Researcher: The target is a DUF4440 domain-containing protein from Actinomycetes: MTETTTARDFFDTYTRALLDRDATAIADLYAVPALIEFPGQAVAVSDRAQTEAFFAAAVGQYAGVNEARAEIDVIAETGHSRWVDVRWLHDGEPAERFVYQLVLTEGRWEIAVLTPMDT

The starting antibody Fv, numbered sequentially along each chain, is: VH: QVQLVQSGAEVKKPGASVKVSCKASGYVGLFRSLHWVRQAPGQGLEWMGWIIFFFVVTNYAQKVQGRVTMTADTSTSTAYMDLRSLRSDDTAVYYCARTIKPSGITVWGQGTTVTVSS VL: DIVMTQTPLSLSVTPGQPASISCKSSQSLLKLGDKYFLYWYLQKPGQPPQLLIYEVSKRASGVPDRFSGSGSGTDFTLKISRVEAEDVGIYYCMQYTGTSPTFGQGTKVEIK

Folding the sequences together gives this model.
């Protein structure tokens, strides 16, 4: 994703990758390292292969999903960082909610931090 | 449309272990927790812990910490709860359950009766 | 650990009459924004628990409007405006403000 890419454009790309169950395309949207903030515990994702393997294991859940939509609220941003509250809908029904940090690295926006909000 | 189906009833002796399974169908959630909750006969609900299904991330209730291990097999969409060093007061129905959205813990398995008796 | 204390522990109600269940926490529940993560469940005989109320006062899908929740801080209440035969069971409050949920001891509701 280029430096002029909006948060909407980023999540449109991410949505298509999820619906296509394309773990390679999904991993390209994540920074290295990336951090996932679970309640009381943080998990560091230290290389791209780790991200790709996680999504290869997880994307089968999208087999029954015909439409996914991200409802996006940009909480705070500067030229190199965006904090985005995203509510995901699958086929019109609430699915998951995350807060993401997107960071601009070498001209591309990538997910650096992900916080699950509905654990 | 998520369903949780648990393994069958178990009868155990004190000192043994039990491993209860919970198979999920449908969209479990990439980062959502799966909870284990038990209920002794005639008593209330007792939370035992949660696991993030696709990660090795767990949180155990203090009362069972050291005796419980929660795991998941992503290839079969199955979570497991292993309770060791069983005592008669571990006799209970064991439920797996997951969160849906801000609504909290909303989808429950059918329960697994574990009886610990000599 | 946050202890949730329910009163009464047992309640016999004539059909069509109201019922009220109290849930008190051992410490003030942390409010995130203007939301408390306080829940009510009904466990009907022989069934797993089912969600009735989330965020203190929001009814779960399919829950009749005779169920209502209220409260703040340490004091929370579930009300049933007119108890019906299908409402028989054990009611639990639950908090899930931090990393670990805790349940109240339960309130058994019976028809007399």
């Amino acid at each position: 994703m280029t430096e002029t890419t909006t948060a909407r454009d980023f999540f449109d790309t991410y949505t298509r990758a999820l619906l296509d169950r394309d773990a390679t395309a999904i991993a390209d949207l994540y920074a290295v390292p990336a951090l996932i903030e679970f309640p009381g515990q943080a998990v560091a994702v230290s290389d791209r292969a780790q991200t790709e393997a996680f999504f290869a294991a997880a994307v089968g859940q999208y087999a029954g999903v015909n439409e996914a939509r991200a409802e996006i609220d940009v909480i705070a941003e500067t030229g190199h960082s965006r904090w985005v509250d995203v509510r995901w809908l699958h086929d019109g029904e609430p699915a998951e909610r995350f807060v993401y940090q997107l960071v601009l690295t070498e001209g591309r926006w990538e997910i650096a931090v992900l916080t699950p909000m509905d654990t | 449309q998520v369903q949780l189906v648990q393994s069958g009833a178990e009868v155990k002796k004190p000192g043994a272990s039990v491993k209860v399974s919970c198979k999920a169908s449908g969209y479990v959630g990439l980062f959502r927790s799966l909870h284990w909750v038990r209920q002794a006969p005639g008593q209330g609900l007792e939370w035992m812990g949660w696991i993030i299904f696709f990660f090795v991330v767990t949180n155990y209730a203090q009362k069972v910490q050291g005796r419980v291990t929660m795991t998941a097999d992503t290839s079969t969409s199955t979570a497991y709860m292993d309770l060791r060093s069983l005592r008669s007061d571990d006799t209970a129905v064991y439920y797996c359950a997951r969160t849906i959205k801000p609504s909290g813990i909303t989808v429950w398995g059918q329960g697994t009766t574990v009886t610990v008796s000599s | 650990d946050i202890v949730m204390t329910q009163t009464p522990l047992s309640l016999s109600v004539t059909p069509g009459q109201p019922a009220s269940i109290s849930c008190k926490s051992s410490q003030s529940l942390l409010k995130l924004g203007d939301k408390y993560f306080l829940y009510w469940y009904l466990q009907k005989p022989g069934q797993p628990p089912q969600l009735l109320i989330y965020e203190v006062s929001k009814r779960a899908s399919g829950v009749p409007d005779r169920f209502s929740g209220s409260g703040s801080g340490t004091d929370f209440t579930l009300k049933i405006s007119r108890v019906e035969a299908e409402d028989v069971g054990i009611y639990y409050c639950m908090q899930y403000t931090g990393t670990s949920p805790t349940f109240g001891q339960g309130t058994k509701v019976e028809i007399k």

Modeller: All structures and outcomes here are computed predictions about the interface, not measurements.

Researcher: What does the first round, VH G29Q in CDR-H1, do?

Modeller: The predicted effect is negative. Glycine hydrogen-bonds through its backbone to target Q61, whereas with glutamine the antibody cannot be placed reliably. The loop may need a backbone shape that glycine adopts most easily.

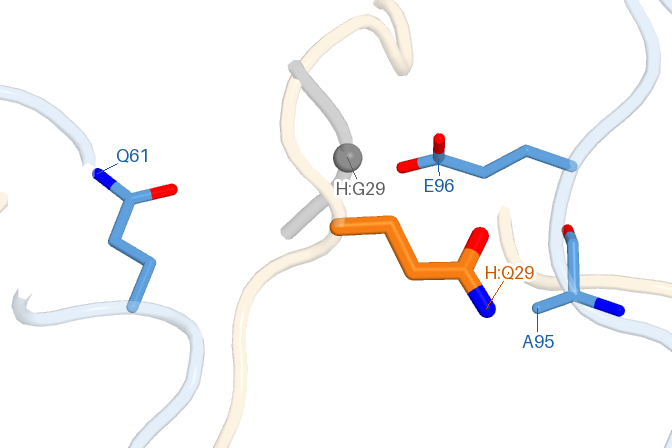
VH G29Q is shown near target Q61, A95 and E96, with the old side chain gray, the new one orange and target residues blue. Only one of the repeated predictions is pictured each time, with dashes for its possible hydrogen bonds; the text goes by what most predictions agree on, which may be fewer bonds.

Researcher: And VH L30I, next door?

Modeller: Computed binding goes up. Leucine rests against target A58 and Y62. Isoleucine keeps A58 and a backbone hydrogen bond to target E96, but trades Y62 for F54 and Q61. Its earlier branching may suit this helical surface, although VH F31 and R32 lose contacts with E96. This becomes the best design so far.

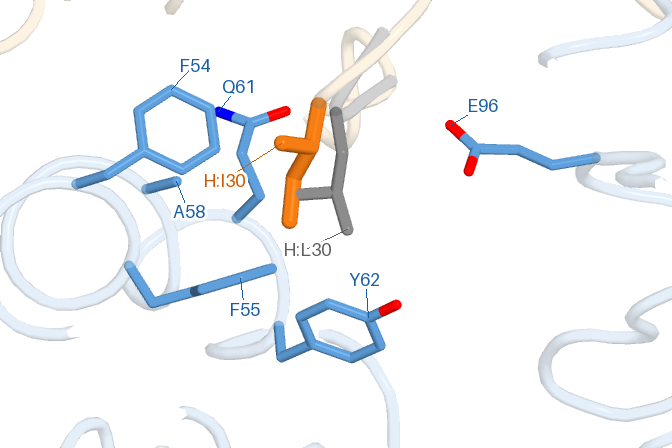
VH L30I is shown with target F54, A58, Q61, Y62 and E96.

Researcher: How does VH W50L in CDR-H2 fare on that background?

Modeller: It ranks lower. Both side chains touch target P39, but VH I30 and F54 lose contact with target F54, among other shifts. The broad tryptophan ring may help seat the loops, and it stays.

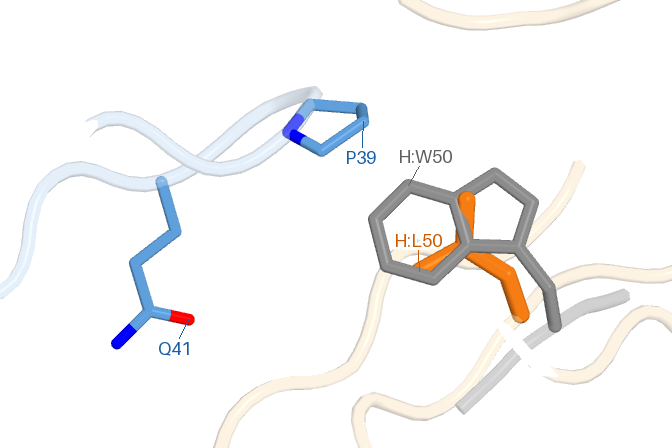
VH W50L appears beside target P39 and Q41.

Researcher: What about VH F55M in the same loop?

Modeller: Computed binding is essentially unchanged. Methionine keeps the ring's contacts with target I36, F38 and F54 and adds V43, suggesting that hydrophobic bulk matters more here than aromaticity. The best design so far keeps phenylalanine.

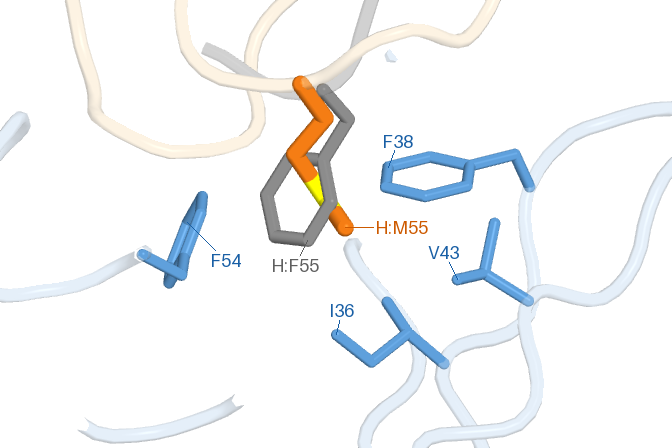
VH F55M is drawn with target I36, F38, V43 and F54.

Researcher: And its neighbour, VH F54V?

Modeller: That is expected to be a much weaker binder. Phenylalanine lies against target F54, A58 and Q61, while the valine variant has no dependable predicted arrangement. Valine is probably too short to cover that helical patch.

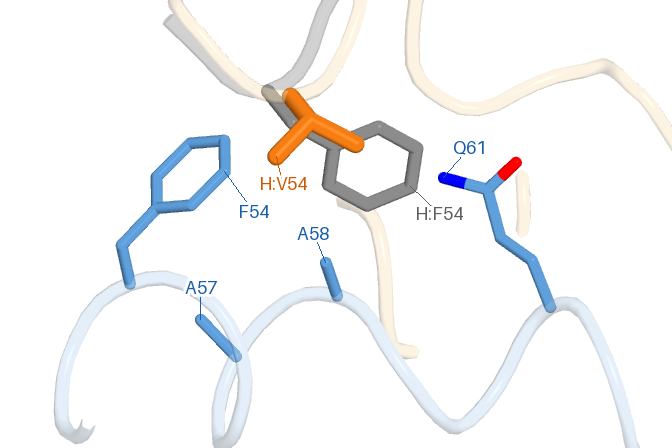
VH F54V is shown with target F54, A57, A58 and Q61.

Researcher: What does VH G29Q do now that VH L30I is present?

Modeller: It ranks far below the best design so far. Glycine's backbone bond to target Q61 again gives way to an uncertain complex, so isoleucine next door does not make glutamine acceptable.

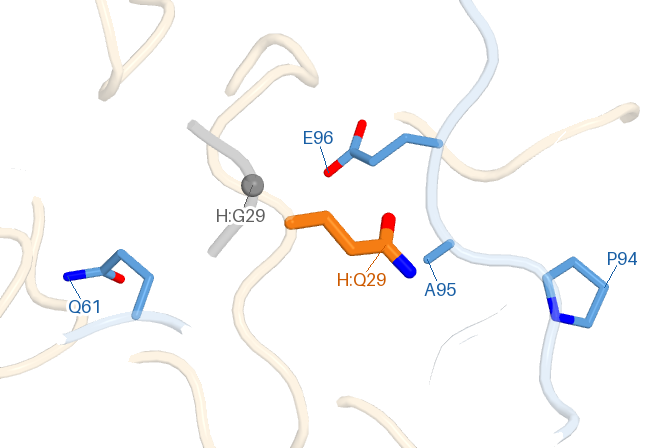
VH G29Q appears with target Q61, P94, A95 and E96.

Researcher: How about VH Y27H in CDR-H1?

Modeller: Computed binding goes down. Tyrosine touches target Q61, Y62, H90 and E96 and hydrogen-bonds to E96. Histidine retains only Q61, bonding to its backbone. The smaller ring seems unable to span the site, so tyrosine remains.

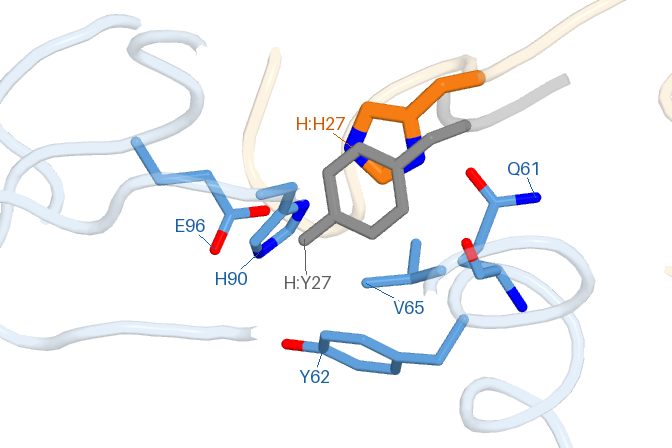
VH Y27H is drawn with target Q61, Y62, H90 and E96.

Researcher: What happens with VH S33Y, further along that loop?

Modeller: The predicted effect is strongly negative. Serine hydrogen-bonds to the backbone of target T119, the chain's last residue. With tyrosine, no clear binding mode emerges, perhaps because the ring cannot fit where a small hydroxyl does.

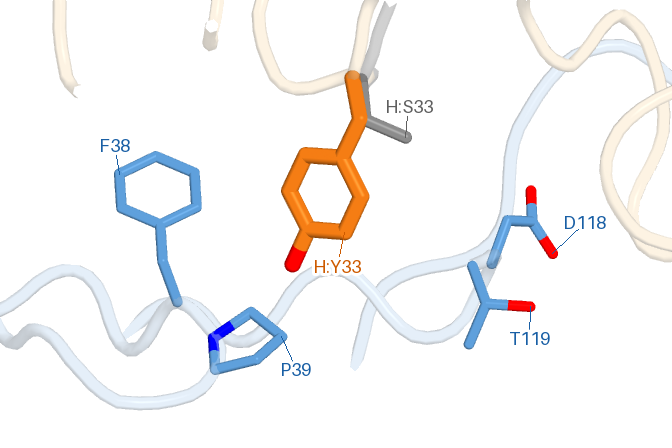
VH S33Y is shown near target F38, P39, D118 and T119.

Researcher: And VH W50P in CDR-H2?

Modeller: It is far less likely to bind, by the model. Tryptophan meets target P39, but the proline variant's position is unresolved. Like leucine, proline removes the broad ring, and it may also distort the backbone.

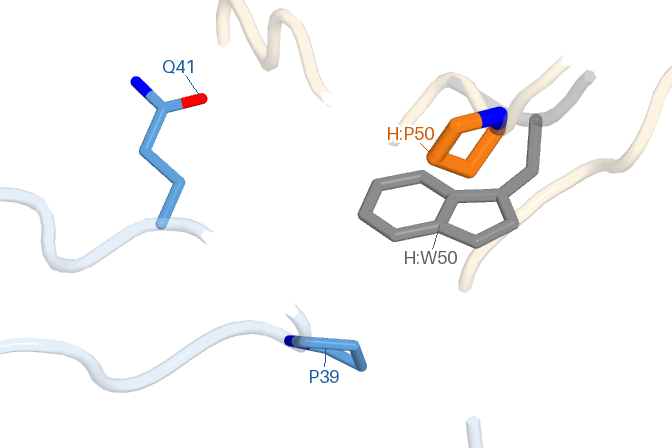
VH W50P appears beside target P39 and Q41.

Researcher: What does VH F54M give?

Modeller: Computed binding drops sharply. The ring's fit against target F54, A58 and Q61 is replaced by an unreliable placement. Since neither valine nor the longer methionine substitutes, this patch appears to want a flat aromatic face.

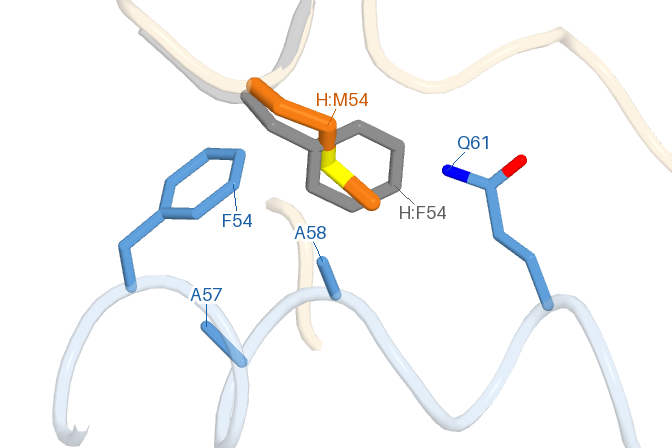
VH F54M is drawn with target F54, A57, A58 and Q61.

Researcher: Back in CDR-H1, how does VH G29E do?

Modeller: It ranks far lower. The complex is too uncertain to show whether the backbone bond to target Q61 survives. Repulsion from target E96 could contribute, but neutral glutamine also fares badly, so lack of room or backbone strain is the simpler inference.

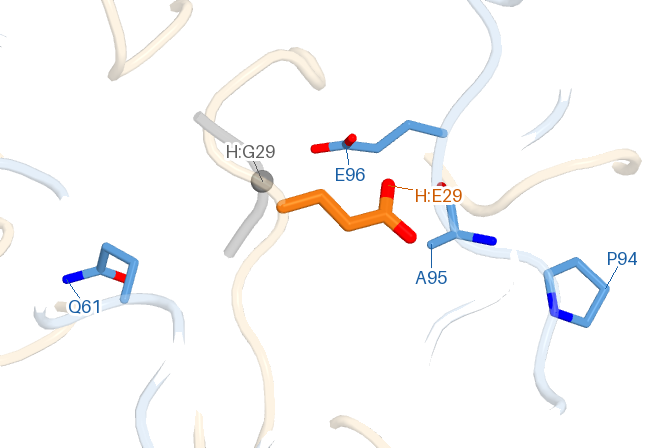
VH G29E is shown with target Q61, P94, A95 and E96.

Researcher: And VH V28N, just before it?

Modeller: A weaker binder is expected. Both residues hydrogen-bond through the backbone to target Q61, but only valine also nestles against it. Losing that packing probably accounts for the drop.

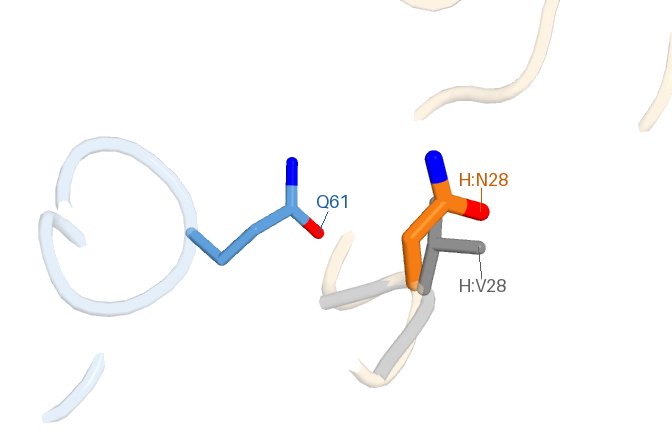
VH V28N appears next to target Q61.

Researcher: What about VH F31L in the same loop?

Modeller: Computed binding falls steeply. Phenylalanine sits in a hydrophobic pocket formed by target I36, F38, F54, F98, L114 and P116. Leucine yields no trustworthy complex, plausibly because it underfills that space.

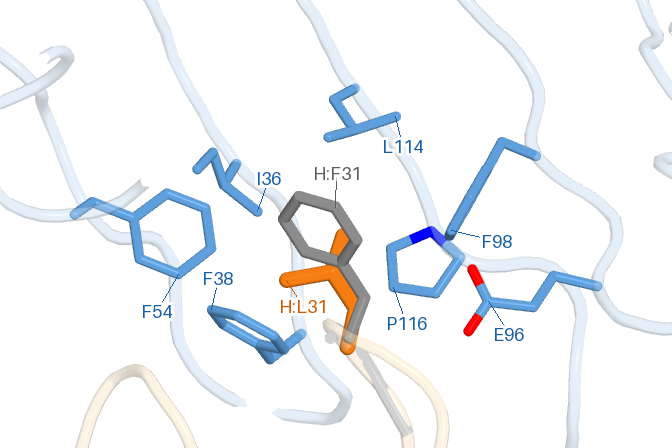
VH F31L is drawn with target I36, F38, F54, F98, L114 and P116.

Researcher: In CDR-H3, what does VH K101Y do?

Modeller: The predicted effect is positive. Lysine contacts target E96, R97 and D118, forming a salt bridge with D118. Tyrosine gives up the bridge but still touches those residues, adds target P94 and hydrogen-bonds to R87. VH I30 also gains contact with target F55. A neutral ring may suit this patch of mixed charges. The best design so far is now VH L30I+K101Y.

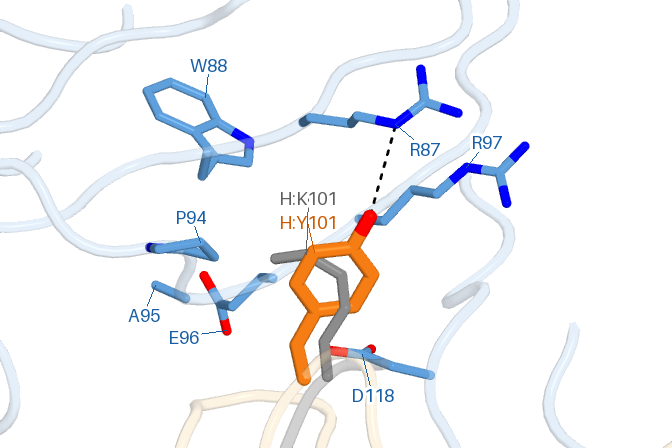
VH K101Y is shown with target R87, P94, E96, R97 and D118.

Researcher: From there, how does VH F31P fare?

Modeller: It ranks much lower. Phenylalanine contacts target I36, F38, F55, F98, L114 and P116, and the model cannot settle on a placement with proline. As with leucine, the pocket is probably underfilled, and proline may also bend the loop.

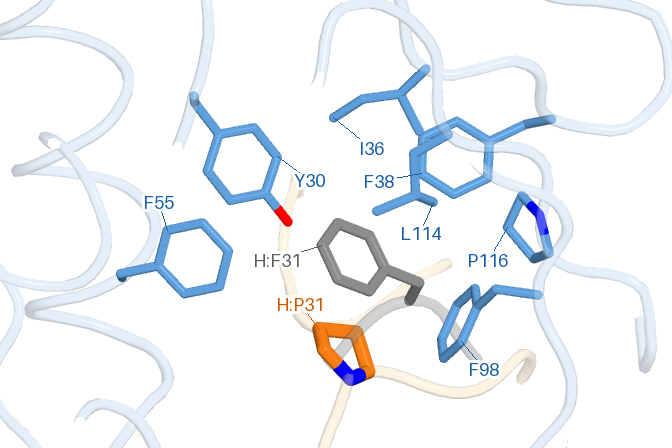
VH F31P is laid onto the earlier design's pose, near target I36, F38, F55, F98, L114 and P116.

Researcher: What about VL F37R in CDR-L1?

Modeller: It is expected to be a much stronger binder, and the mutation is carried forward. Neither residue touches the target consistently, so direct contacts do not explain this. Elsewhere, VH I30 gains target Q61, and VH R32 gains target E96 and a hydrogen bond to the D118 backbone. VH Y27 loses target Y62, and VH Y101 loses its bond to target R87. An indirect adjustment of the VH loops is one possibility.

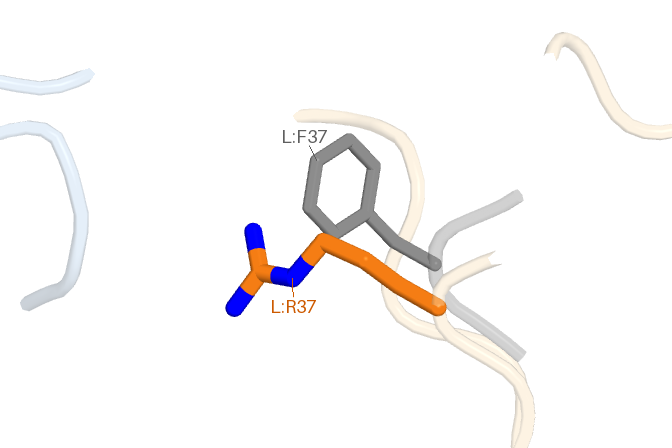
VL F37R is shown with no target residue close enough to draw.

Researcher: And VH Y101R in CDR-H3?

Modeller: Computed binding goes down, so tyrosine stays. Arginine restores the salt bridge to target D118, but loses P94 and brings positive charge close to target R87 and R97. VH R32 and S33 also lose contacts with target T119. With both lysine and arginine, the bridge seems worth less than a neutral ring's fit.

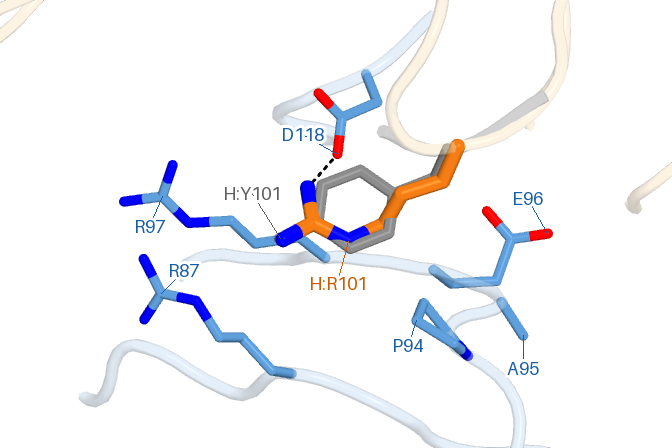
VH Y101R appears with target R87, P94, E96, R97 and D118.

Researcher: Which design is best overall?

Modeller: VH L30I+K101Y with VL F37R, which ranks far above the start and has a confidently predicted interface: VH: QVQLVQSGAEVKKPGASVKVSCKASGYVGIFRSLHWVRQAPGQGLEWMGWIIFFFVVTNYAQKVQGRVTMTADTSTSTAYMDLRSLRSDDTAVYYCARTIYPSGITVWGQGTTVTVSS VL: DIVMTQTPLSLSVTPGQPASISCKSSQSLLKLGDKYRLYWYLQKPGQPPQLLIYEVSKRASGVPDRFSGSGSGTDFTLKISRVEAEDVGIYYCMQYTGTSPTFGQGTKVEIK

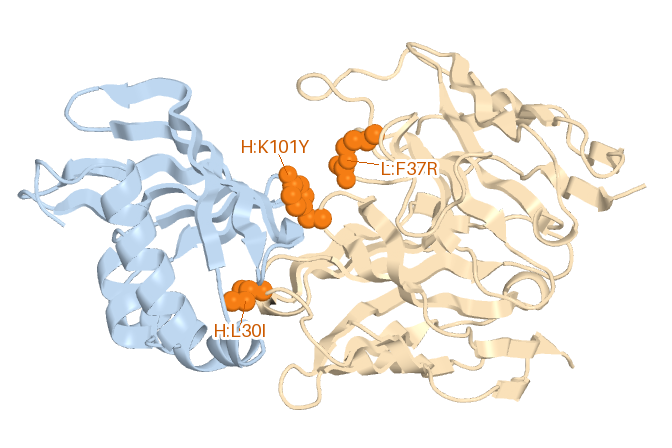
The whole final complex shows the target in pale blue, the binder in pale orange and the side chains that differ from the start as orange spheres.

Researcher: What does this target want from a binder?

Modeller: The predictions favor a hydrophobic centre supplied by CDR-H1 and CDR-H2. Phenylalanine is preferred at VH 31, in the pocket around target I36, F38 and F98, and at VH 54, against the target helix. Isoleucine at VH 30 suits that helix too, and tryptophan at VH 50 covers target P39. VH 55 accepts either phenylalanine or methionine.

Around that centre, they favor VH Y27, V28 and G29 at target Q61, a small hydrogen-bonding serine at VH 33 for target T119, and tyrosine at VH 101 among the mixed charges. VH R32 forms salt bridges with target E96 and D118 in the final model, though no round tests it. Arginine is favored at VL 37, apparently indirectly.

They argue against shrinking the aromatics at VH 27, 31, 50 and 54, adding bulk at VH 29 or 33, and placing a positive charge at VH 101 beside target R87 and R97.